# Engineering a nanobody against a Gemmiger DUF3232 domain-containing protein

Target, the DUF3232 domain-containing protein from Gemmiger: MTNIEKIKQLAGAVDTDLQEEVESVIINAGKYVAAVTTMECAALNLQNRKGEDYRSEVSRTDTARSRVHNAFIDSVNFANKLADSFGTEKIYTGGPERRDYGDFAFAIVKEIYDNRQ

Starting nanobody, numbered sequentially along its chain: QVQLVESGGGLVQAGGSLRLSCAASESSVLILVMGWFRQAPGPEREFVATIIAFIGGTYYRNSVKGRFTISRDNAKNTVYLQMNNMKPEDTAVYYCAAMVYNFDSPSRFQEYWGQGTQVTVSS

Structure prediction before any mutation:
């Protein structure tokens, strides 16, 4: 099963008011990947324009990235607790580090893109 | 490994138009950003335009806003730069660039560059 299929399976197993919480994992993965991509794009665009604008743009995008990273991690951990409570497979069994969760978010987004082809 | 193949460069009269294309070859990575940089005589490449692959956000150097348009064909992993109302100061070697997420790379994020295509704007 793909990551998205596991998330959808859990969403089908929980109470109706928890379905949006479970499906928010996919939305939060998208937000995290977008924030990281915006930061990487800013870094690429400003390679030879060092100074105040560069530092300000990098600091702003890094703060947004950290915020959505936390939200994604929290939504994954909550979904895994729901999986335990409702007797379904955990949606995430990877490593415990923030980077491991980051890899999970990018895997979810890649599944979205591969399916749009 | 990502390979970037540029095309569409050449000679154009001032006020004219050109369209650059850049195709990325590789399906094992997630392309995050694609864009264009240019180098006139001098040591540094300068930013021209970038596009975020999956949300479509675009960014432009101020001197090209309103004249240049970046766009992307997601199905073909191809980015385009439409250059209108060209000026002699747009003369440069134009490079395609990509930032990718590579699940198999220890660093994850990798930056790739094309070989460049010459654009010359005559008076």

All structures and mutational effects described here were predicted by computer rather than measured.

## Ser101 and Thr107

Serine in place of Tyr101 and threonine in place of Ser107, both in CDR3, made predicted binding far weaker than for the starting template. Tyr101 had hydrogen-bonded to target Asp103 and rested against target Phe106, whereas Ser107 had no stable partner. The variant could not be placed reliably, most plausibly because it lacked the tyrosine.

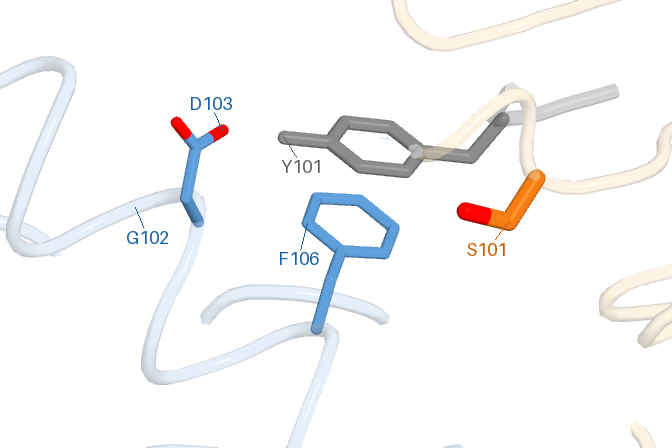
Serine (orange) in place of Tyr101 (gray), with target Gly102, Asp103 and Phe106 (blue). Here and below, any dashes link polar atoms that lie close in one sampled model; the text follows the consensus of the predictions, so the two can differ.

## Gly106 and Asn107

Glycine in place of Pro106 and asparagine in place of Ser107 were computed to be unfavorable. Both new CDR3 residues only grazed target Arg99, as the proline had. These contacts explained little, although exchanging rigid proline for flexible glycine may have loosened the loop.

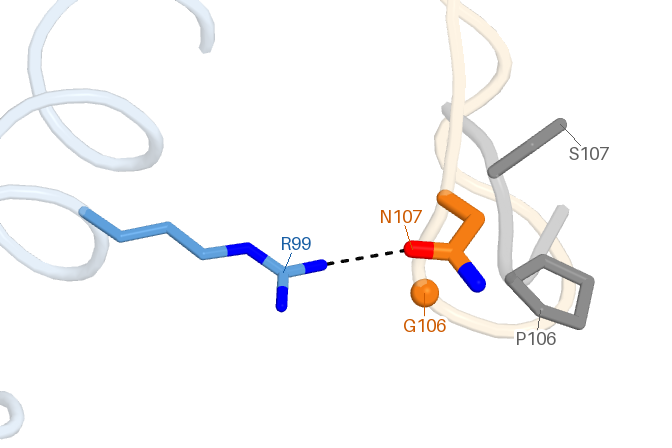
Glycine and asparagine in place of Pro106 and Ser107, with target Arg99 and the template overlaid on the new pose.

## Trp54 and Leu103

With tryptophan in place of Phe54 (CDR2) and leucine in place of Phe103 (CDR3), predicted binding was weaker. Trp54 kept target Val33 but traded target Ala34 and Thr37 for Val109 and Tyr113. Phe103 had covered target Phe106, Ala107 and Lys110, whereas Leu103 met only target Asp103, a poor partner for a hydrocarbon.

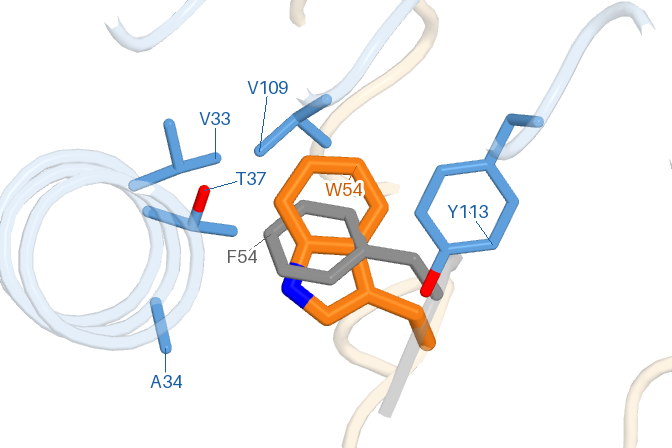
Tryptophan in place of Phe54, with target Val33, Thr37, Val109 and Tyr113.

## Ile30, Val52 and Ser54

Isoleucine in place of Leu30, valine in place of Ile52 and serine in place of Phe54 weakened predicted binding. In CDR1, Ile30 reached target Phe106 and Lys110 as well as Tyr113. In CDR2, however, Val52 lost target Thr38 and Ser54 merely brushed target Tyr113, suggesting that the smaller side chains surrendered too much packing.

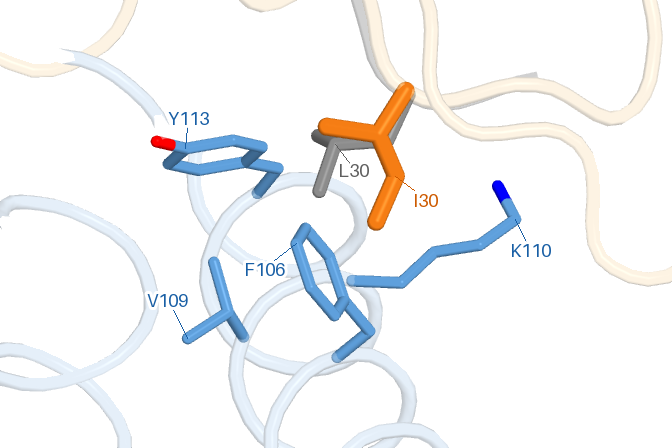
Isoleucine in place of Leu30, with target Phe106, Lys110 and Tyr113.

## Lys99 and Asp102

Lysine in place of Met99 and aspartate in place of Asn102, both in CDR3, were computed to be favorable. Methionine had scarcely reached target Glu40; lysine formed a salt bridge with it and lay against target Leu44. Position 102 had no lasting contact either way, so the charge pair was the likelier cause, though it was not tested alone. This variant became the template.

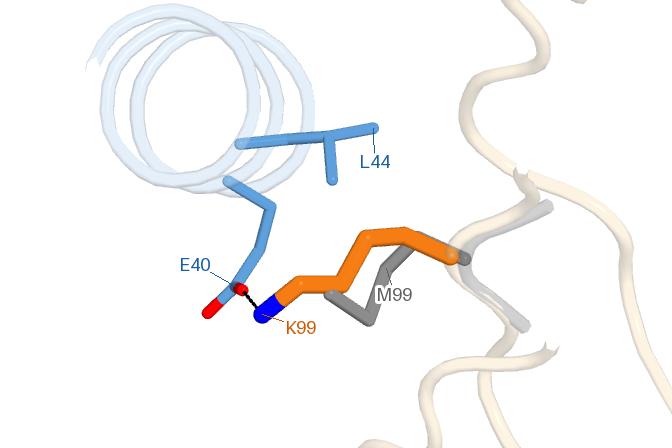
Lysine in place of Met99, with target Glu40 and Leu44.

## Pro32 and Tyr109

Proline in place of Leu32 (CDR1) and tyrosine in place of Phe109 (CDR3) gave much weaker predicted binding. Position 32 exchanged target Phe106 for Thr37, while Tyr109 retained target Val36, Glu40 and Phe106. Proline may have distorted its loop, or the added hydroxyl may have been costly to bury.

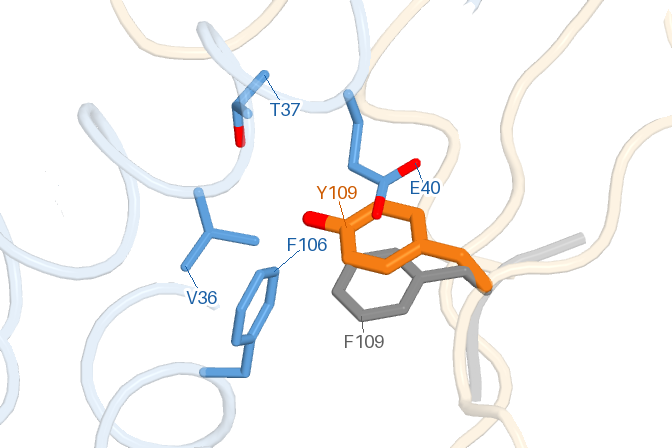
Tyrosine in place of Phe109, with target Val36, Glu40 and Phe106.

## Phe52 and Leu54

In CDR2, phenylalanine in place of Ile52 and leucine in place of Phe54 were computed to be unfavorable. Phe52 touched target Thr38 besides Thr37 and Cys41, but binder Tyr59 lost target Cys41, perhaps through crowding. Position 54, which in this template lay against target Val109 and Tyr113, kept only the latter.

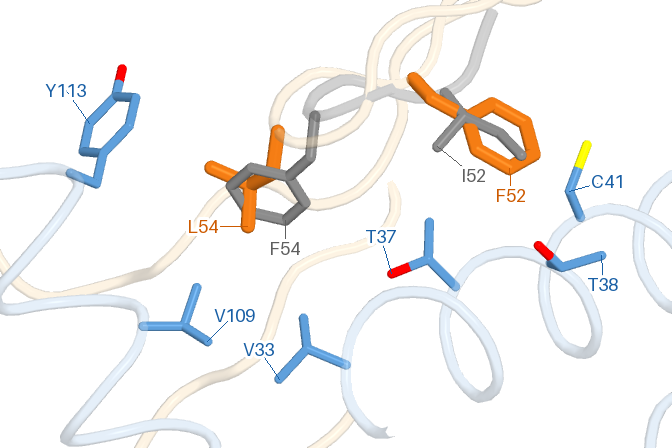
Phenylalanine and leucine in place of Ile52 and Phe54, with target Thr37, Thr38, Cys41 and Tyr113.

## Ala50 and Asp101

With alanine in place of Thr50 (CDR2) and aspartate in place of Tyr101 (CDR3), predicted binding was far weaker, and no dependable binding orientation emerged. The mutations removed the side chains that had hydrogen-bonded to target Asn45 and Asp103. Aspartate probably also brought a repelling charge toward target Asp103, with no ring to cover target Phe106.

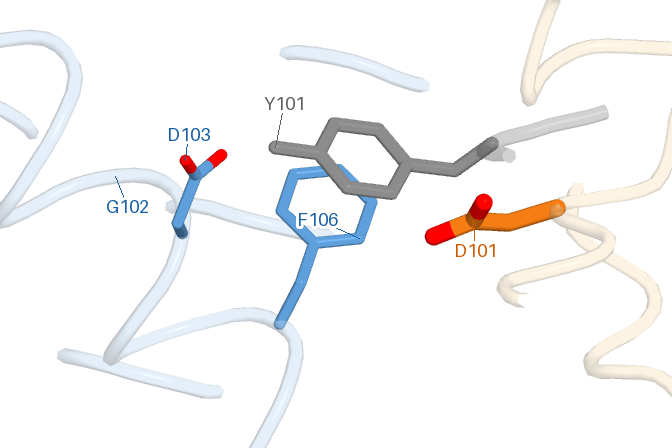
Aspartate in place of Tyr101, with target Gly102, Asp103 and Phe106.

## Asn28 and Leu109

Asparagine in place of Ser28 (CDR1) and leucine in place of Phe109 (CDR3) made predicted binding stronger. Position 28 still only skimmed target Lys110. Leu109 kept target Val36 and Glu40 but released Phe106, while binder Leu30, Lys99 and Tyr101 gained packing against target Val109, Glu40 and Asp103, respectively. The smaller leucine may have let the surfaces settle closer. Both mutations entered the template.

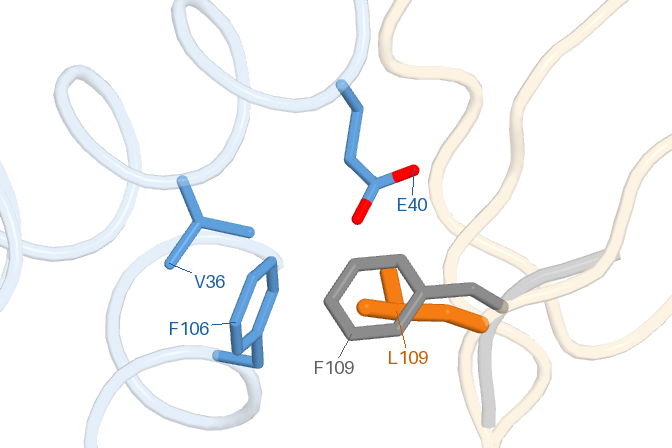
Leucine in place of Phe109, with target Val36, Glu40 and Phe106.

## Ile32, Phe101 and Asp111

Isoleucine in place of Leu32, phenylalanine in place of Tyr101 and aspartate in place of Glu111 were computed to be unfavorable. Ile32 kept target Thr37 but traded Phe106 for Glu40. In CDR3, Phe101 preserved the ring's packing without the hydrogen bond to target Asp103, and the shorter Asp111 lost faint contacts with target Leu44 and Gln47. Any of these losses could have mattered.

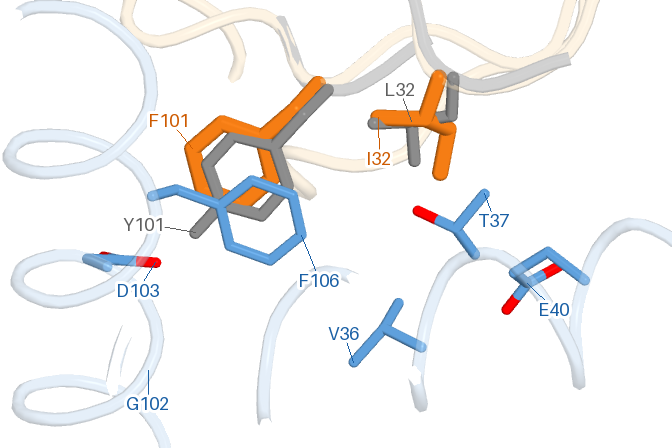
Isoleucine and phenylalanine in place of Leu32 and Tyr101, with target Thr37, Glu40, Asp103 and Phe106.

## Ile33 and Tyr103

Isoleucine in place of Val33 (CDR1) and tyrosine in place of Phe103 (CDR3) led to weaker predicted binding. Ile33 extended beyond target Cys41 to Thr37 and Glu40, possibly crowding binder Leu32 and Lys99, which lost their packing there. Tyr103 hydrogen-bonded to the backbone of target Phe106 but gave up target Ala107.

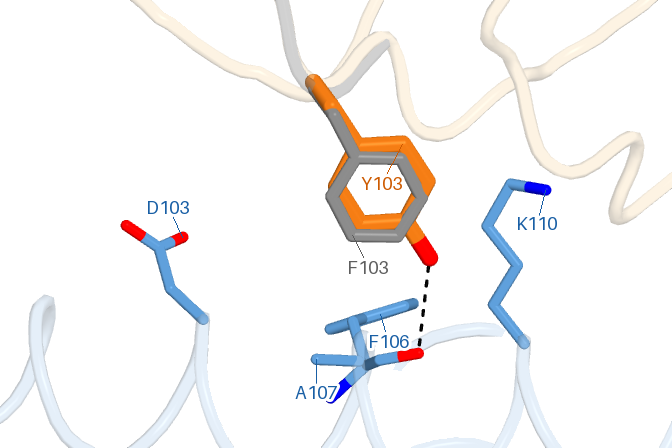
Tyrosine in place of Phe103, with target Phe106, Ala107 and Lys110.

## Val32 and Ser109

Valine in place of Leu32 and serine in place of Leu109 were computed to be strongly unfavorable. The shorter Val32 reached target Thr37 but no longer Phe106. Ser109 hydrogen-bonded to target Glu40 instead of nestling against it and target Val36. One polar bond apparently could not repay the nonpolar contact lost from two loops.

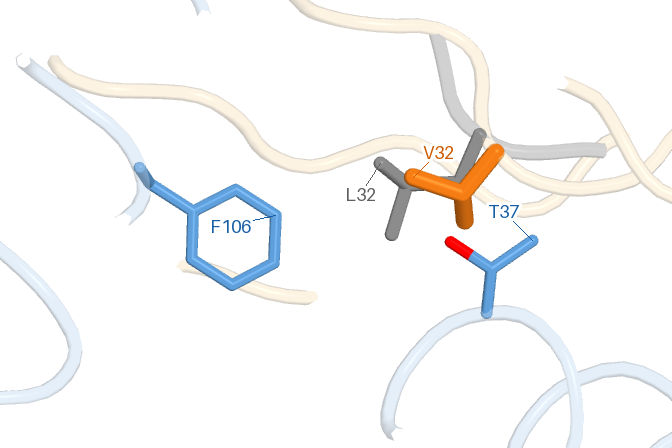
Valine in place of Leu32, with target Thr37 and Phe106.

## Ser28, Arg29 and Phe30

In CDR1, serine in place of Asn28, arginine in place of Val29 and phenylalanine in place of Leu30 weakened predicted binding. Ser28 still grazed target Lys110, but Arg29 did not, perhaps because like charges repel. Phe30 met the same target residues as leucine (Phe106, Val109 and Tyr113), so its bulk brought no new partner. Elsewhere, binder Phe103 lost target Lys110.

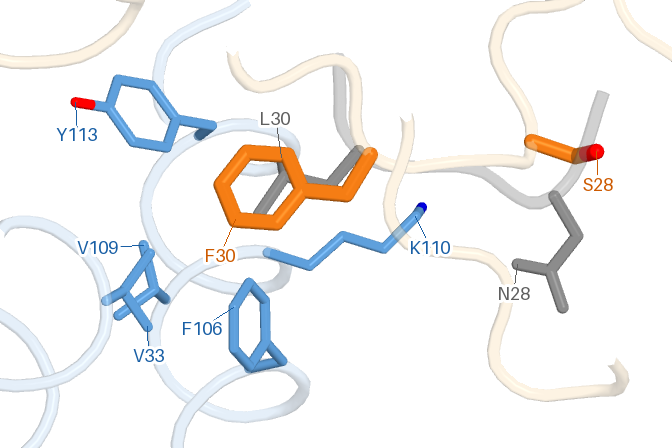
Phenylalanine and serine in place of Leu30 and Asn28, with target Phe106, Val109, Lys110 and Tyr113.

## Thr29, Lys52 and Leu54

With threonine in place of Val29, lysine in place of Ile52 and leucine in place of Phe54, predicted binding was stronger. Thr29 turned a glancing contact with target Lys110 into a backbone hydrogen bond. Lys52, a long chain with a polar tip, kept target Thr37 and Cys41 and hydrogen-bonded to target Thr38. Leu54 kept target Tyr113 but lost Val109, as it had in the unfavorable pairing with Phe52, so the new hydrogen bonds offered the likelier explanation. All three mutations were carried forward.

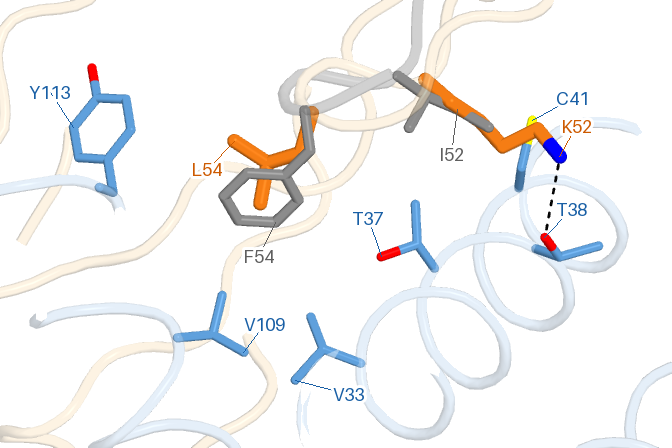
Lysine and leucine in place of Ile52 and Phe54, with target Thr37, Thr38, Cys41 and Tyr113.

## Asp30 and His32

Aspartate in place of Leu30 and histidine in place of Leu32 were computed to be highly unfavorable, and the arrangement of the complex became uncertain. Together the CDR1 leucines had covered target Thr37, Phe106, Val109 and Tyr113. This largely hydrophobic surface probably offered polar side chains little in return for shedding water.

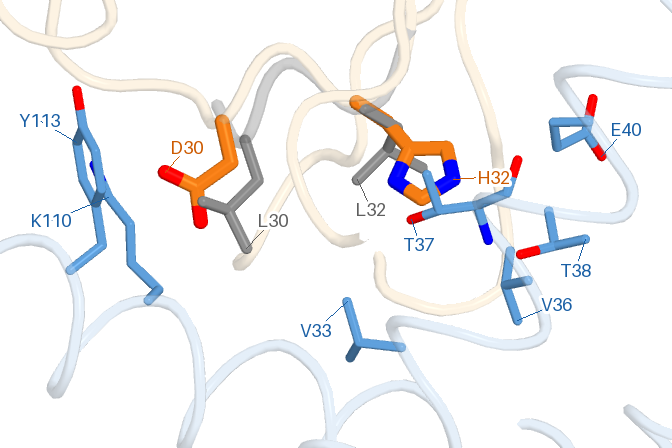
Aspartate and histidine in place of Leu30 and Leu32, overlaid on the template's pose, with target Thr37, Glu40, Lys110 and Tyr113.

## Val30, Phe50 and Trp52

Valine in place of Leu30, phenylalanine in place of Thr50 and tryptophan in place of Lys52 made predicted binding far weaker. Val30 gained target Lys110 but lost Val109 and Tyr113. The CDR2 aromatics both met target Cys41 but forfeited hydrogen bonds to target Asn45 and Thr38. Their bulk may also have displaced the binder's framework, where Arg45 lost its backbone hydrogen bond to target Asn48.

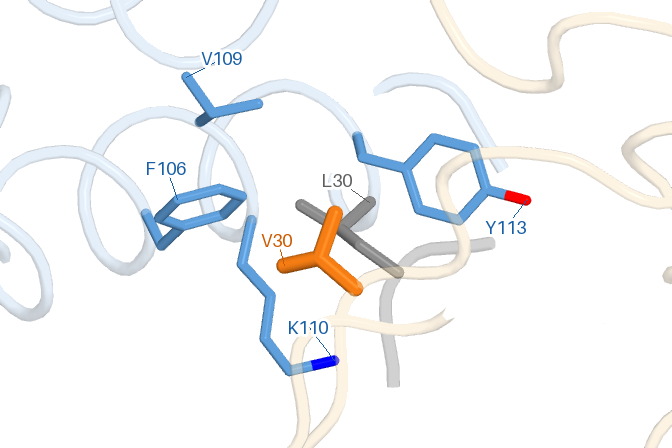
Valine in place of Leu30, with target Phe106, Val109, Lys110 and Tyr113.

## The final template and the target's preferences

The best design carried Asn28, Thr29, Lys52, Leu54, Lys99, Asp102 and Leu109. Its interface was modelled with confidence, and its predicted binding was far stronger than that of the starting nanobody.

Final sequence: QVQLVESGGGLVQAGGSLRLSCAASESNTLILVMGWFRQAPGPEREFVATIKALIGGTYYRNSVKGRFTISRDNAKNTVYLQMNNMKPEDTAVYYCAAKVYDFDSPSRLQEYWGQGTQVTVSS

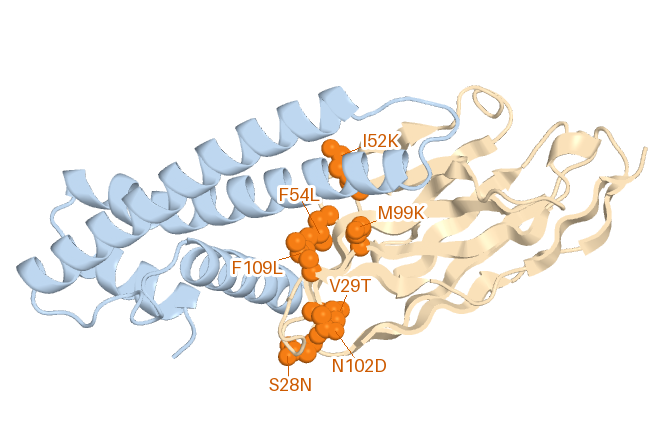
The final complex, with the target pale blue, the binder pale orange and the mutated side chains as orange spheres.

The predictions favored hydrophobic cover for the target helix running from Phe106 to Tyr113, supplied by binder Leu30, Leu32, Tyr101 and Phe103, along with leucine at binder position 109 against target Val36. Around this core they favored matched polar groups: Lys99 for target Glu40, the Tyr101 hydroxyl and Arg108 for target Asp103, Thr50 for target Asn45, and Lys52 for target Thr38.

They disfavored polar or shortened side chains at binder positions 30 and 32, proline at 32, loss of the ring at 101 or 103, serine or tyrosine at 109, and bulky aromatics at 50 and 52. Because every variant combined mutations, each single-position preference remained an inference.